User: The target is a DUF1488 family protein from Paraburkholderia domus.

Target sequence: MDVVDFAAGVSSDGSAIAFRLSGRIGDAECAITREALEVHFWLPVGADASRMLRTFADGRNRIVAVAERKMRARPGQPVRLNSHDFGAKR

Starting minibinder: SIEKEILSLVDELDPALPADDIYDIARELVAKLVKAAEEKGPSPATDDKLDELRKVISNGFDEDDPEDVKNAVAKMKKLGLETLKLIRN

Predicted complex (target, then binder):
Amino acid sequence: MDVVDFAAGVSSDGSAIAFRLSGRIGDAECAITREALEVHFWLPVGADASRMLRTFADGRNRIVAVAERKMRARPGQPVRLNSHDFGAKR
Amino acid sequence: SIEKEILSLVDELDPALPADDIYDIARELVAKLVKAAEEKGPSPATDDKLDELRKVISNGFDEDDPEDVKNAVAKMKKLGLETLKLIRN
Repeated sequence: MDVVDFAAGVSSDGSAIAFRLSGRIGDAECAITREALEVHFWLPVGADASRMLRTFADGRNRIVAVAERKMRARPGQPVRLNSHDFGAKR
Repeated sequence: SIEKEILSLVDELDPALPADDIYDIARELVAKLVKAAEEKGPSPATDDKLDELRKVISNGFDEDDPEDVKNAVAKMKKLGLETLKLIRN
């Protein structure tokens, strides 16, 4: 499943990036938090929207894979990725 | 020693591991390399190599493509060792 457009956007308060997944299992509205980008993708603390979008683009493959996994677990629900959605589970 | 920890993490990287384990080990490897680089002092060459390593990890791999996983892990190991070599010098 791929992100089908560049219309990923930083939320108005700067706390997340919204993006859409589109693929065989359906479409989903998704977001990834600033904190997840900081912890798992090396976004600098205090980074502006441009840096957030570059960090998101660099991590696109992993972010999409995690979002698809979460979407399969909760079909039909919007997907919000936080720091706990990345990394090995206990 | 921190060098021994770095070498152990490089050795732990294995394309047969679950993807989330690979990313966790890689993230810890970066943390240890950063700590070692800080103890040595500023070095543009080391910083550039660390940036290269971070970018490889961020870009990631297709976990359903074994060849892609293998190539990504090989790059992570190579860049990790190259960074350590720069820190030693």

How does the binder sit?

Model: Every structure and outcome here is a computational prediction, judged at the interface rather than measured. The binder mainly uses its second and third helices. Its Val30, Arg54 and Ile57 surround the target's Trp42, its Arg27 lies against target Val39 and His40, and its Tyr23 against target Arg62.

Binder Lys55 forms a salt bridge with target Asp58, which binder Ser58 also touches, and the backbone of binder Asn59 hydrogen-bonds to target Asp58 and Asn61. Binder Asp20 pairs with target Arg69 and, along with binder Asp24, meets Gly87 and Ala88 in the target's tail.

User: What does Asp20Ser/Tyr23Gln/Ser58Tyr/Glu63Gln do to the binder?

Model: Predicted affinity is much lower. No reliable binding arrangement emerges, so new contacts are unknown. The variant removes the charge paired with target Arg69 and the ring against target Arg62, but no single substitution can be blamed.

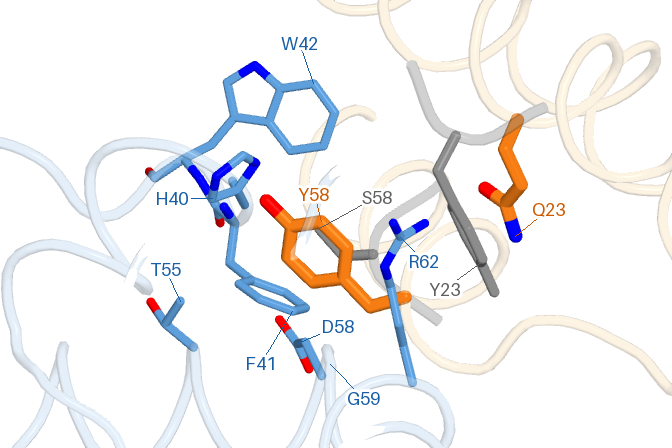
Ser58Tyr and Tyr23Gln near target Trp42, Asp58 and Arg62, with old side chains gray, new ones orange and target residues blue. Here and below, any dashes link polar atoms that lie close in one sampled model; only those that persist from model to model count as bonds in the text.

User: And Asp20Gly/Asp24Asn/Arg54Leu/Ser58Ala?

Model: It scores far below the start, with no dependable placement. All four binder positions originally touch the target, and glycine may also loosen the second helix, but these effects cannot be separated.

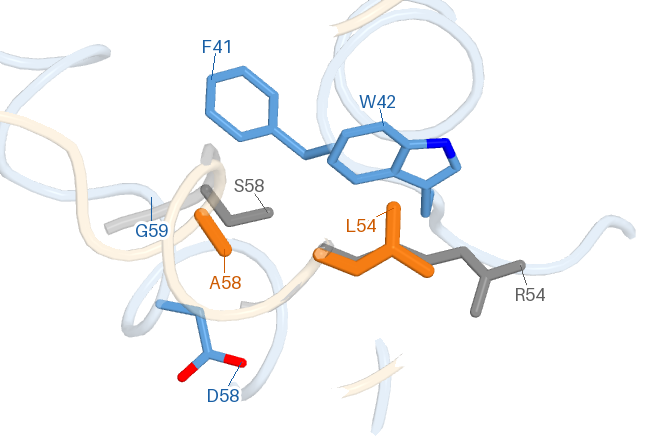
Ser58Ala and Arg54Leu, overlaid on the starting pose, near target Phe41, Trp42 and Asp58.

User: What about Ser58Tyr alone?

Model: This is expected to be a much weaker binder, its docking uncertain. The serine, on the binder's third helix, sits against target Asp58, and the space there is probably too tight for an aromatic ring.

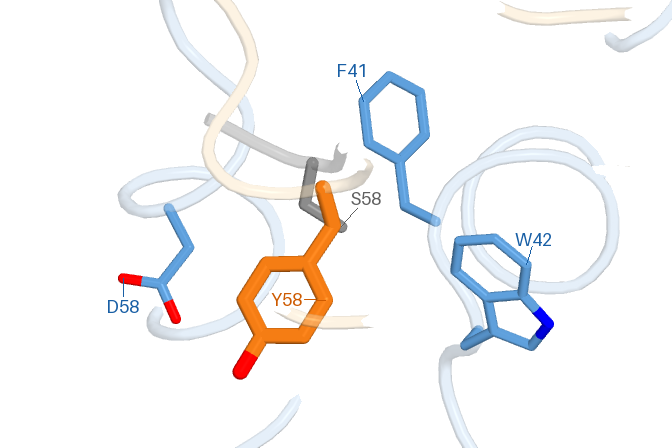
Ser58Tyr beside target Phe41, Trp42 and Asp58.

User: How does Tyr23Asn/Asn59Gln fare?

Model: Predicted affinity is lower. Binder Asn23 still meets target Arg62, but Gln59 only grazes the target, without the hydrogen bonds to its Asp58 and Asn61. That loss may outweigh the contacts gained by binder Asp24, Ile57 and Ser58.

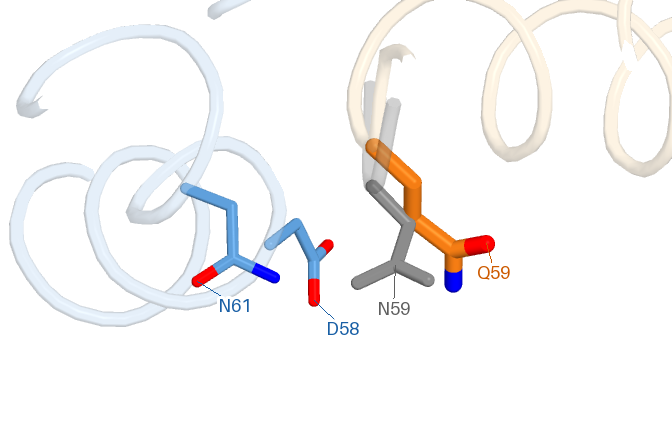
Asn59Gln with target Asp58 and Asn61.

User: Glu63Ala, in a binder loop?

Model: It is expected to reduce affinity sharply. The glutamate only brushes target Ala65 and Arg69, while alanine makes no lasting contact, and binder Asn59 even gains a hydrogen bond. The contacts hardly explain the drop, though lost attraction to the positive Arg69 may contribute.

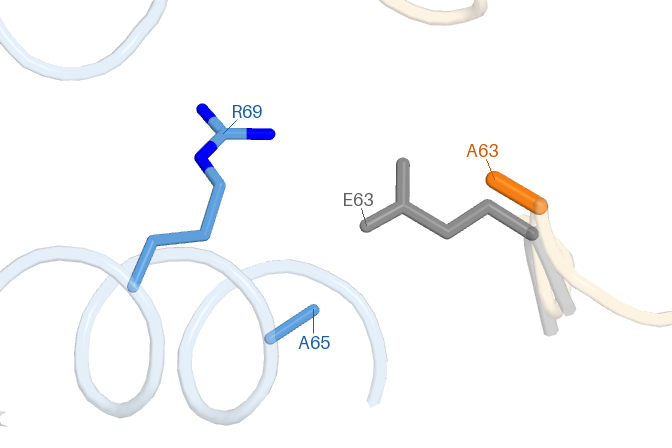
Glu63Ala near target Ala65 and Arg69.

User: What happens with Tyr23Gln/Asp24His/Arg54Tyr/Asn59Ser?

Model: The variant scores far below the start, and its position on the target is unresolved. It alters the partners of the target's Arg62, tail, Trp42 and Asn61 together, so the cause is unclear.

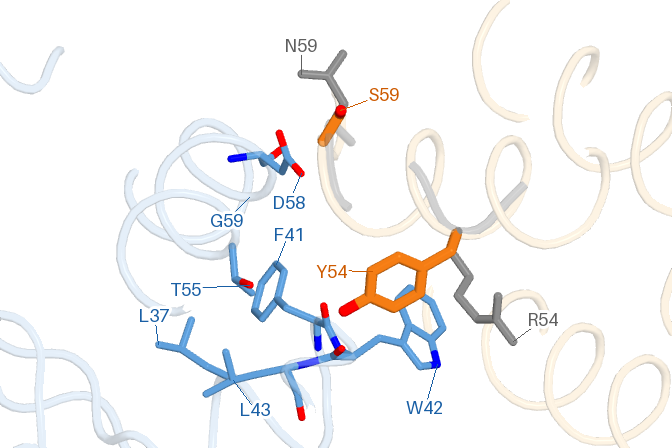
Asn59Ser and Arg54Tyr, overlaid on the starting pose, near target Phe41, Trp42 and Asp58.

User: And Ser58Glu/Glu63Arg?

Model: Predicted affinity is far lower, with no trustworthy complex. Repulsion is plausible at both sites, since the variant puts an acid near target Asp58 and a base near target Arg69.

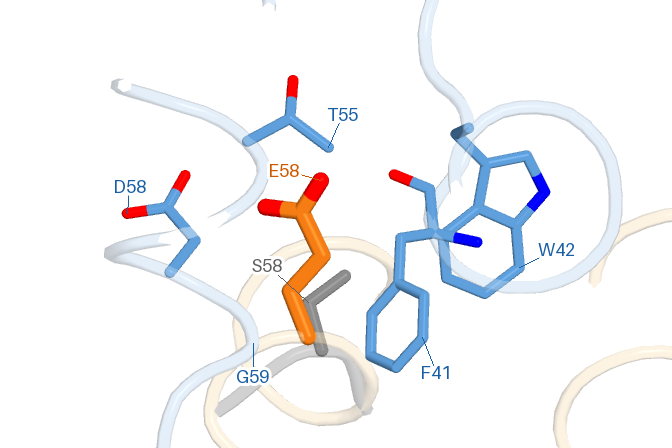
Ser58Glu, overlaid on the starting pose, near target Phe41, Trp42 and Asp58.

User: What does Asp20Glu/Glu63Pro give?

Model: A weaker binder is expected. Binder Glu20 pairs with target Arg62 instead of Arg69 and hydrogen-bonds to the backbone of target Gly87, while binder Asp24 loses its bond to target Ala88. Binder Pro63 merely skims target Ala65. Target Arg69 thus loses both acidic neighbours, which may matter.

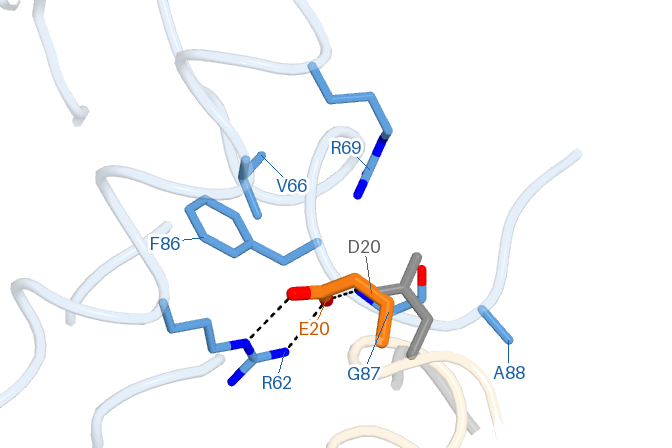
Asp20Glu among target Arg62, Arg69, Gly87 and Ala88.

User: How about Tyr23Trp?

Model: It scores far below the start. The larger ring keeps the tyrosine's contact with target Arg62 and adds target Phe41, while binder Asp20 gains a salt bridge to that arginine. These gains do not explain the result; perhaps the bulk strains the fit.

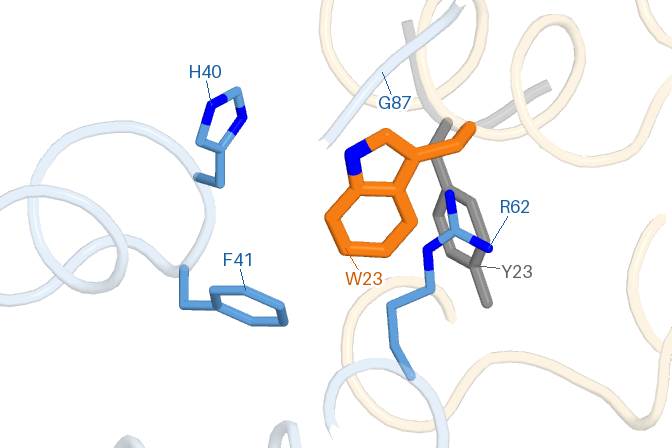
Tyr23Trp near target His40, Phe41 and Arg62.

User: What about Asp21Glu/Asp24Tyr/Asp47Glu/Leu86Ile?

Model: Predicted affinity is higher, and this becomes the incumbent. On the binder's second helix, Glu21 now reaches target Arg90, and Tyr24 rests against target Ala88 and Arg90, giving up the aspartate's hydrogen bond. Longer side chains plausibly suit this tail, though neither is isolated.

Binder Ser58 adds contact with target Phe41 and binder Asn59 gains a hydrogen bond to target Asn61, while binder Asp20 loses its salt bridge. Binder positions 47 and 86 stay off the interface.

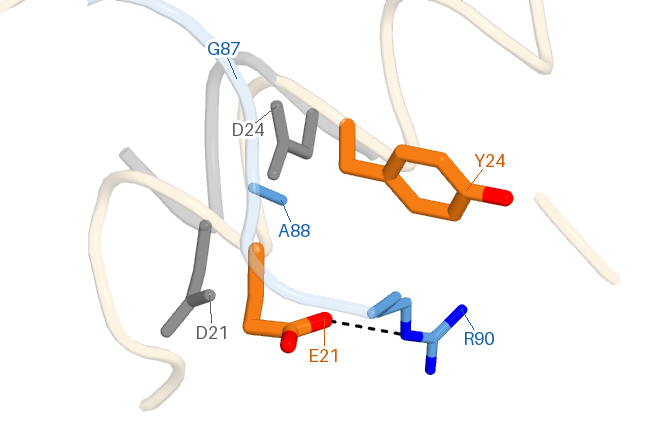
Asp24Tyr and Asp21Glu with target Gly87, Ala88 and Arg90.

User: What does Asn59Gln do on that background?

Model: It is expected to reduce affinity. The asparagine hydrogen-bonds to target Asn61, whereas glutamine only brushes the area. One extra methylene probably spoils the geometry, even with the same amide group.

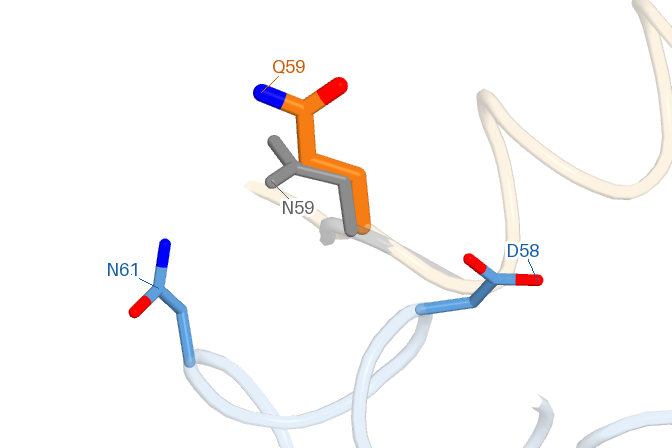
Asn59Gln beside target Asp58 and Asn61.

User: And Asp20Leu?

Model: This is expected to be a stronger binder and is carried forward. The aspartate, now without its salt bridge, lies against target Ala88; leucine lies against target Gly87. A nonpolar side chain probably costs less to bury there than an unpaired charge. The gain comes despite binder Arg27 losing contact with target His40.

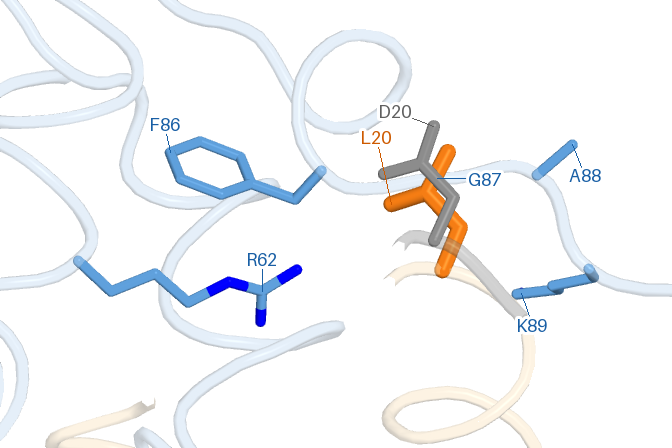
Asp20Leu near target Phe86, Gly87 and Ala88.

User: How does Glu12Asp/Val30Ala compare?

Model: It scores far below the incumbent. Binder Ala30 scarcely reaches target Trp42, which valine fits against, and position 12 on the binder's first helix loses a faint contact with target Arg90. Reduced hydrophobic cover of the tryptophan is the likelier cause, though unproven.

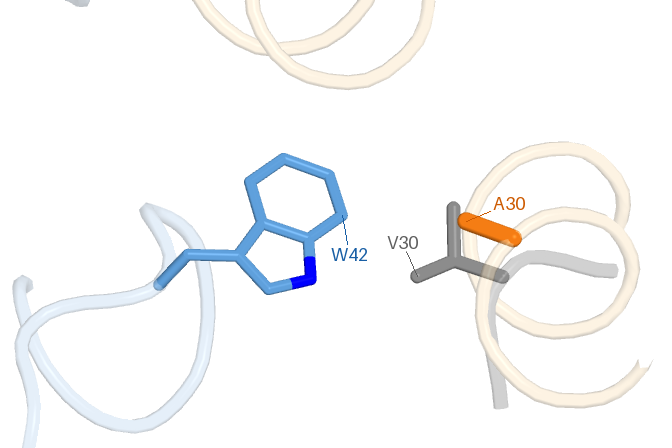
Val30Ala beside target Trp42.

User: What about Ile2Glu/Val56Phe?

Model: The pair is expected to enhance affinity and becomes the incumbent. Neither position, on the binder's first and third helices, touches the target steadily before or after. Binder Asn59 gains a backbone hydrogen bond with target Arg62, so an indirect adjustment of the third helix is possible.

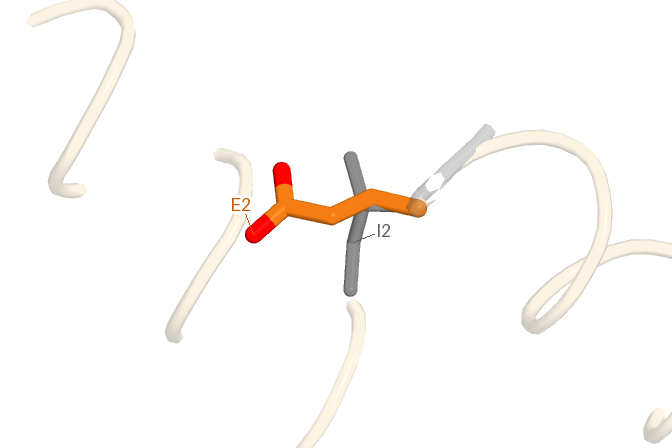
Ile2Glu, with no target residue close enough to draw.

User: And Tyr23Arg/Arg27Met/Arg54Ile/Ile57Thr?

Model: Predicted affinity is much lower, and no convincing complex forms. Three partners of target Trp42 change at once, including binder Arg27, which in the incumbent hydrogen-bonds to the backbone of target Val39. Binder Arg23 might also repel target Arg62.

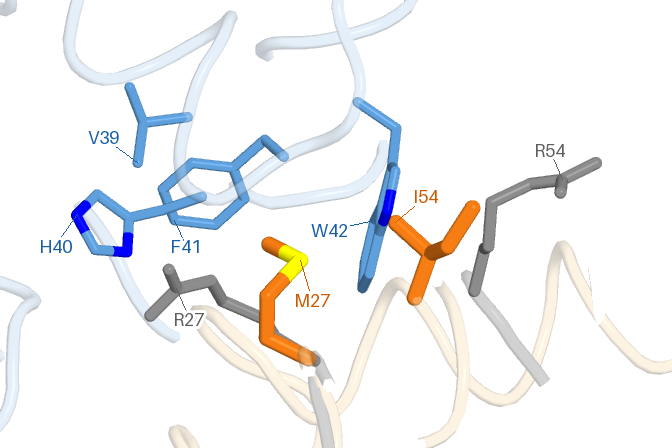
Arg27Met and Arg54Ile, overlaid on the incumbent's pose, near target Val39, His40 and Trp42.

User: What does Glu21Lys do?

Model: It scores about level with the incumbent, which stays. The salt bridge to target Arg90 disappears and lysine finds no steady partner, while binder Arg27 gains a hydrogen bond to the backbone of target Ala88. Either that compensates or the bridge contributes little.

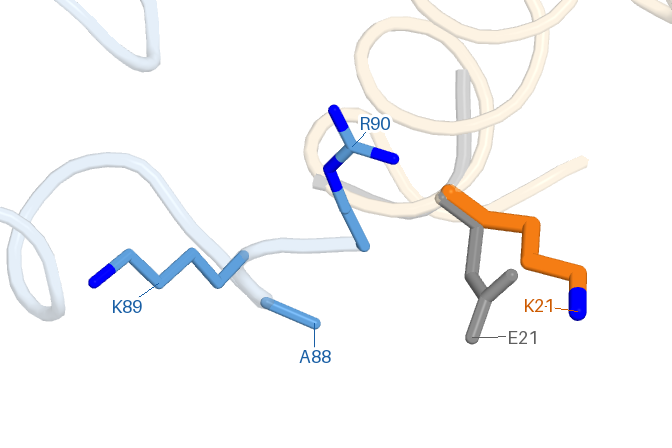
Glu21Lys near target Ala88, Lys89 and Arg90.

User: And Tyr24Phe/Arg27Ser?

Model: A far weaker binder is expected. The ring at binder position 24 moves from target Arg90 to Ala88 and Lys89. Binder Ser27 only grazes target Trp42, losing the arginine's hold on target Val39 and His40. Serine seems too short for that role, although the missing tyrosine hydroxyl could also count.

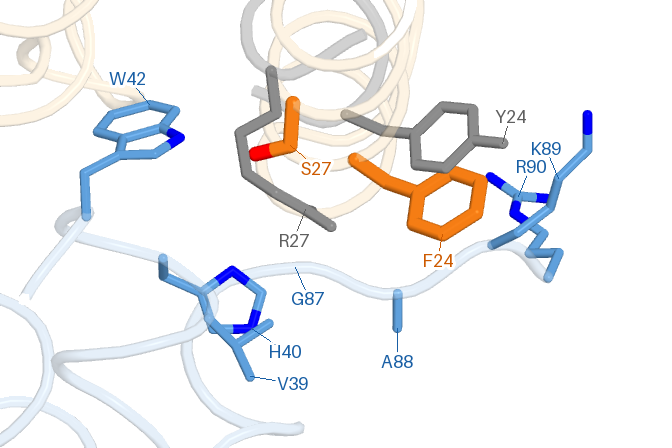
Tyr24Phe and Arg27Ser with target Val39, His40, Trp42, Ala88 and Arg90.

User: What about Asn59Met?

Model: It is expected to reduce affinity greatly. The asparagine hydrogen-bonds to target Asn61 and, backbone to backbone, to target Asp58 and Arg62. Methionine keeps none of these bonds, and binder Lys55 loses contact with target Asp58, though binder Ile57 gains a backbone bond to target Arg62. As with glutamine, a longer side chain seems to fit poorly.

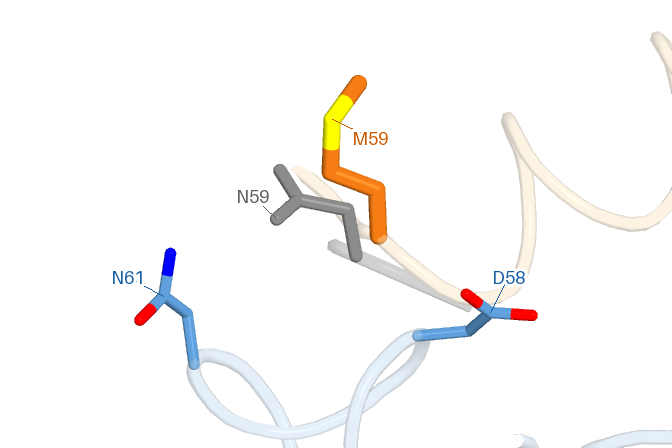
Asn59Met with target Asp58 and Asn61.

User: Which design comes out best overall?

Model: The incumbent, carrying Ile2Glu/Asp20Leu/Asp21Glu/Asp24Tyr/Asp47Glu/Val56Phe/Leu86Ile. Its predicted affinity is much higher than the start's, and its interface is modelled with confidence.

Final sequence: SEEKEILSLVDELDPALPALEIYYIARELVAKLVKAAEEKGPSPATEDKLDELRKFISNGFDEDDPEDVKNAVAKMKKLGLETLKIIRN

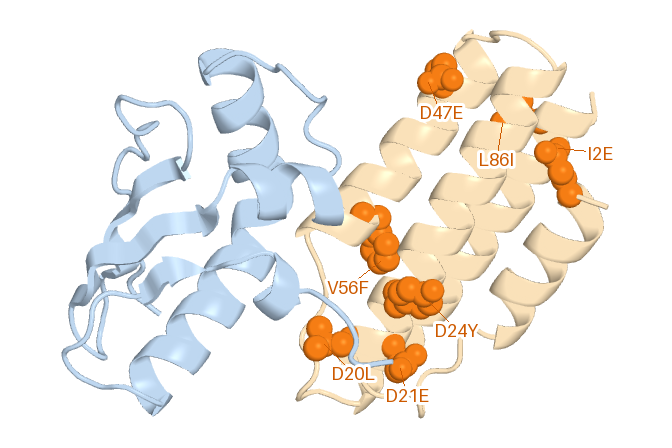
The final complex, with the target pale blue, the binder pale orange and side chains that differ from the start as orange spheres.

User: What does this target want from a binder?

Model: The predictions favor surrounding target Trp42 with the binder's hydrophobic Val30 and Ile57 and its long Arg27 and Arg54, with Arg27 also bonding to the target backbone. Against the target's Asp58 to Arg62 stretch, they favor a small serine at binder position 58, a hydrogen-bonding asparagine at 59 and tyrosine at 23. They also favor keeping binder Glu63, which forms a salt bridge with target Arg69 in the final design.

At the target's tail, they favor a nonpolar leucine at binder position 20, against target Phe86, Gly87 and Ala88. Binder Tyr24 against target Arg90 is supported only in combination, and the charge at binder position 21 appears flexible.

They disfavor bulkier rings at binder positions 23 and 58, longer side chains at 59, removing the acid at 63 and, less certainly, shrinking the residues around target Trp42.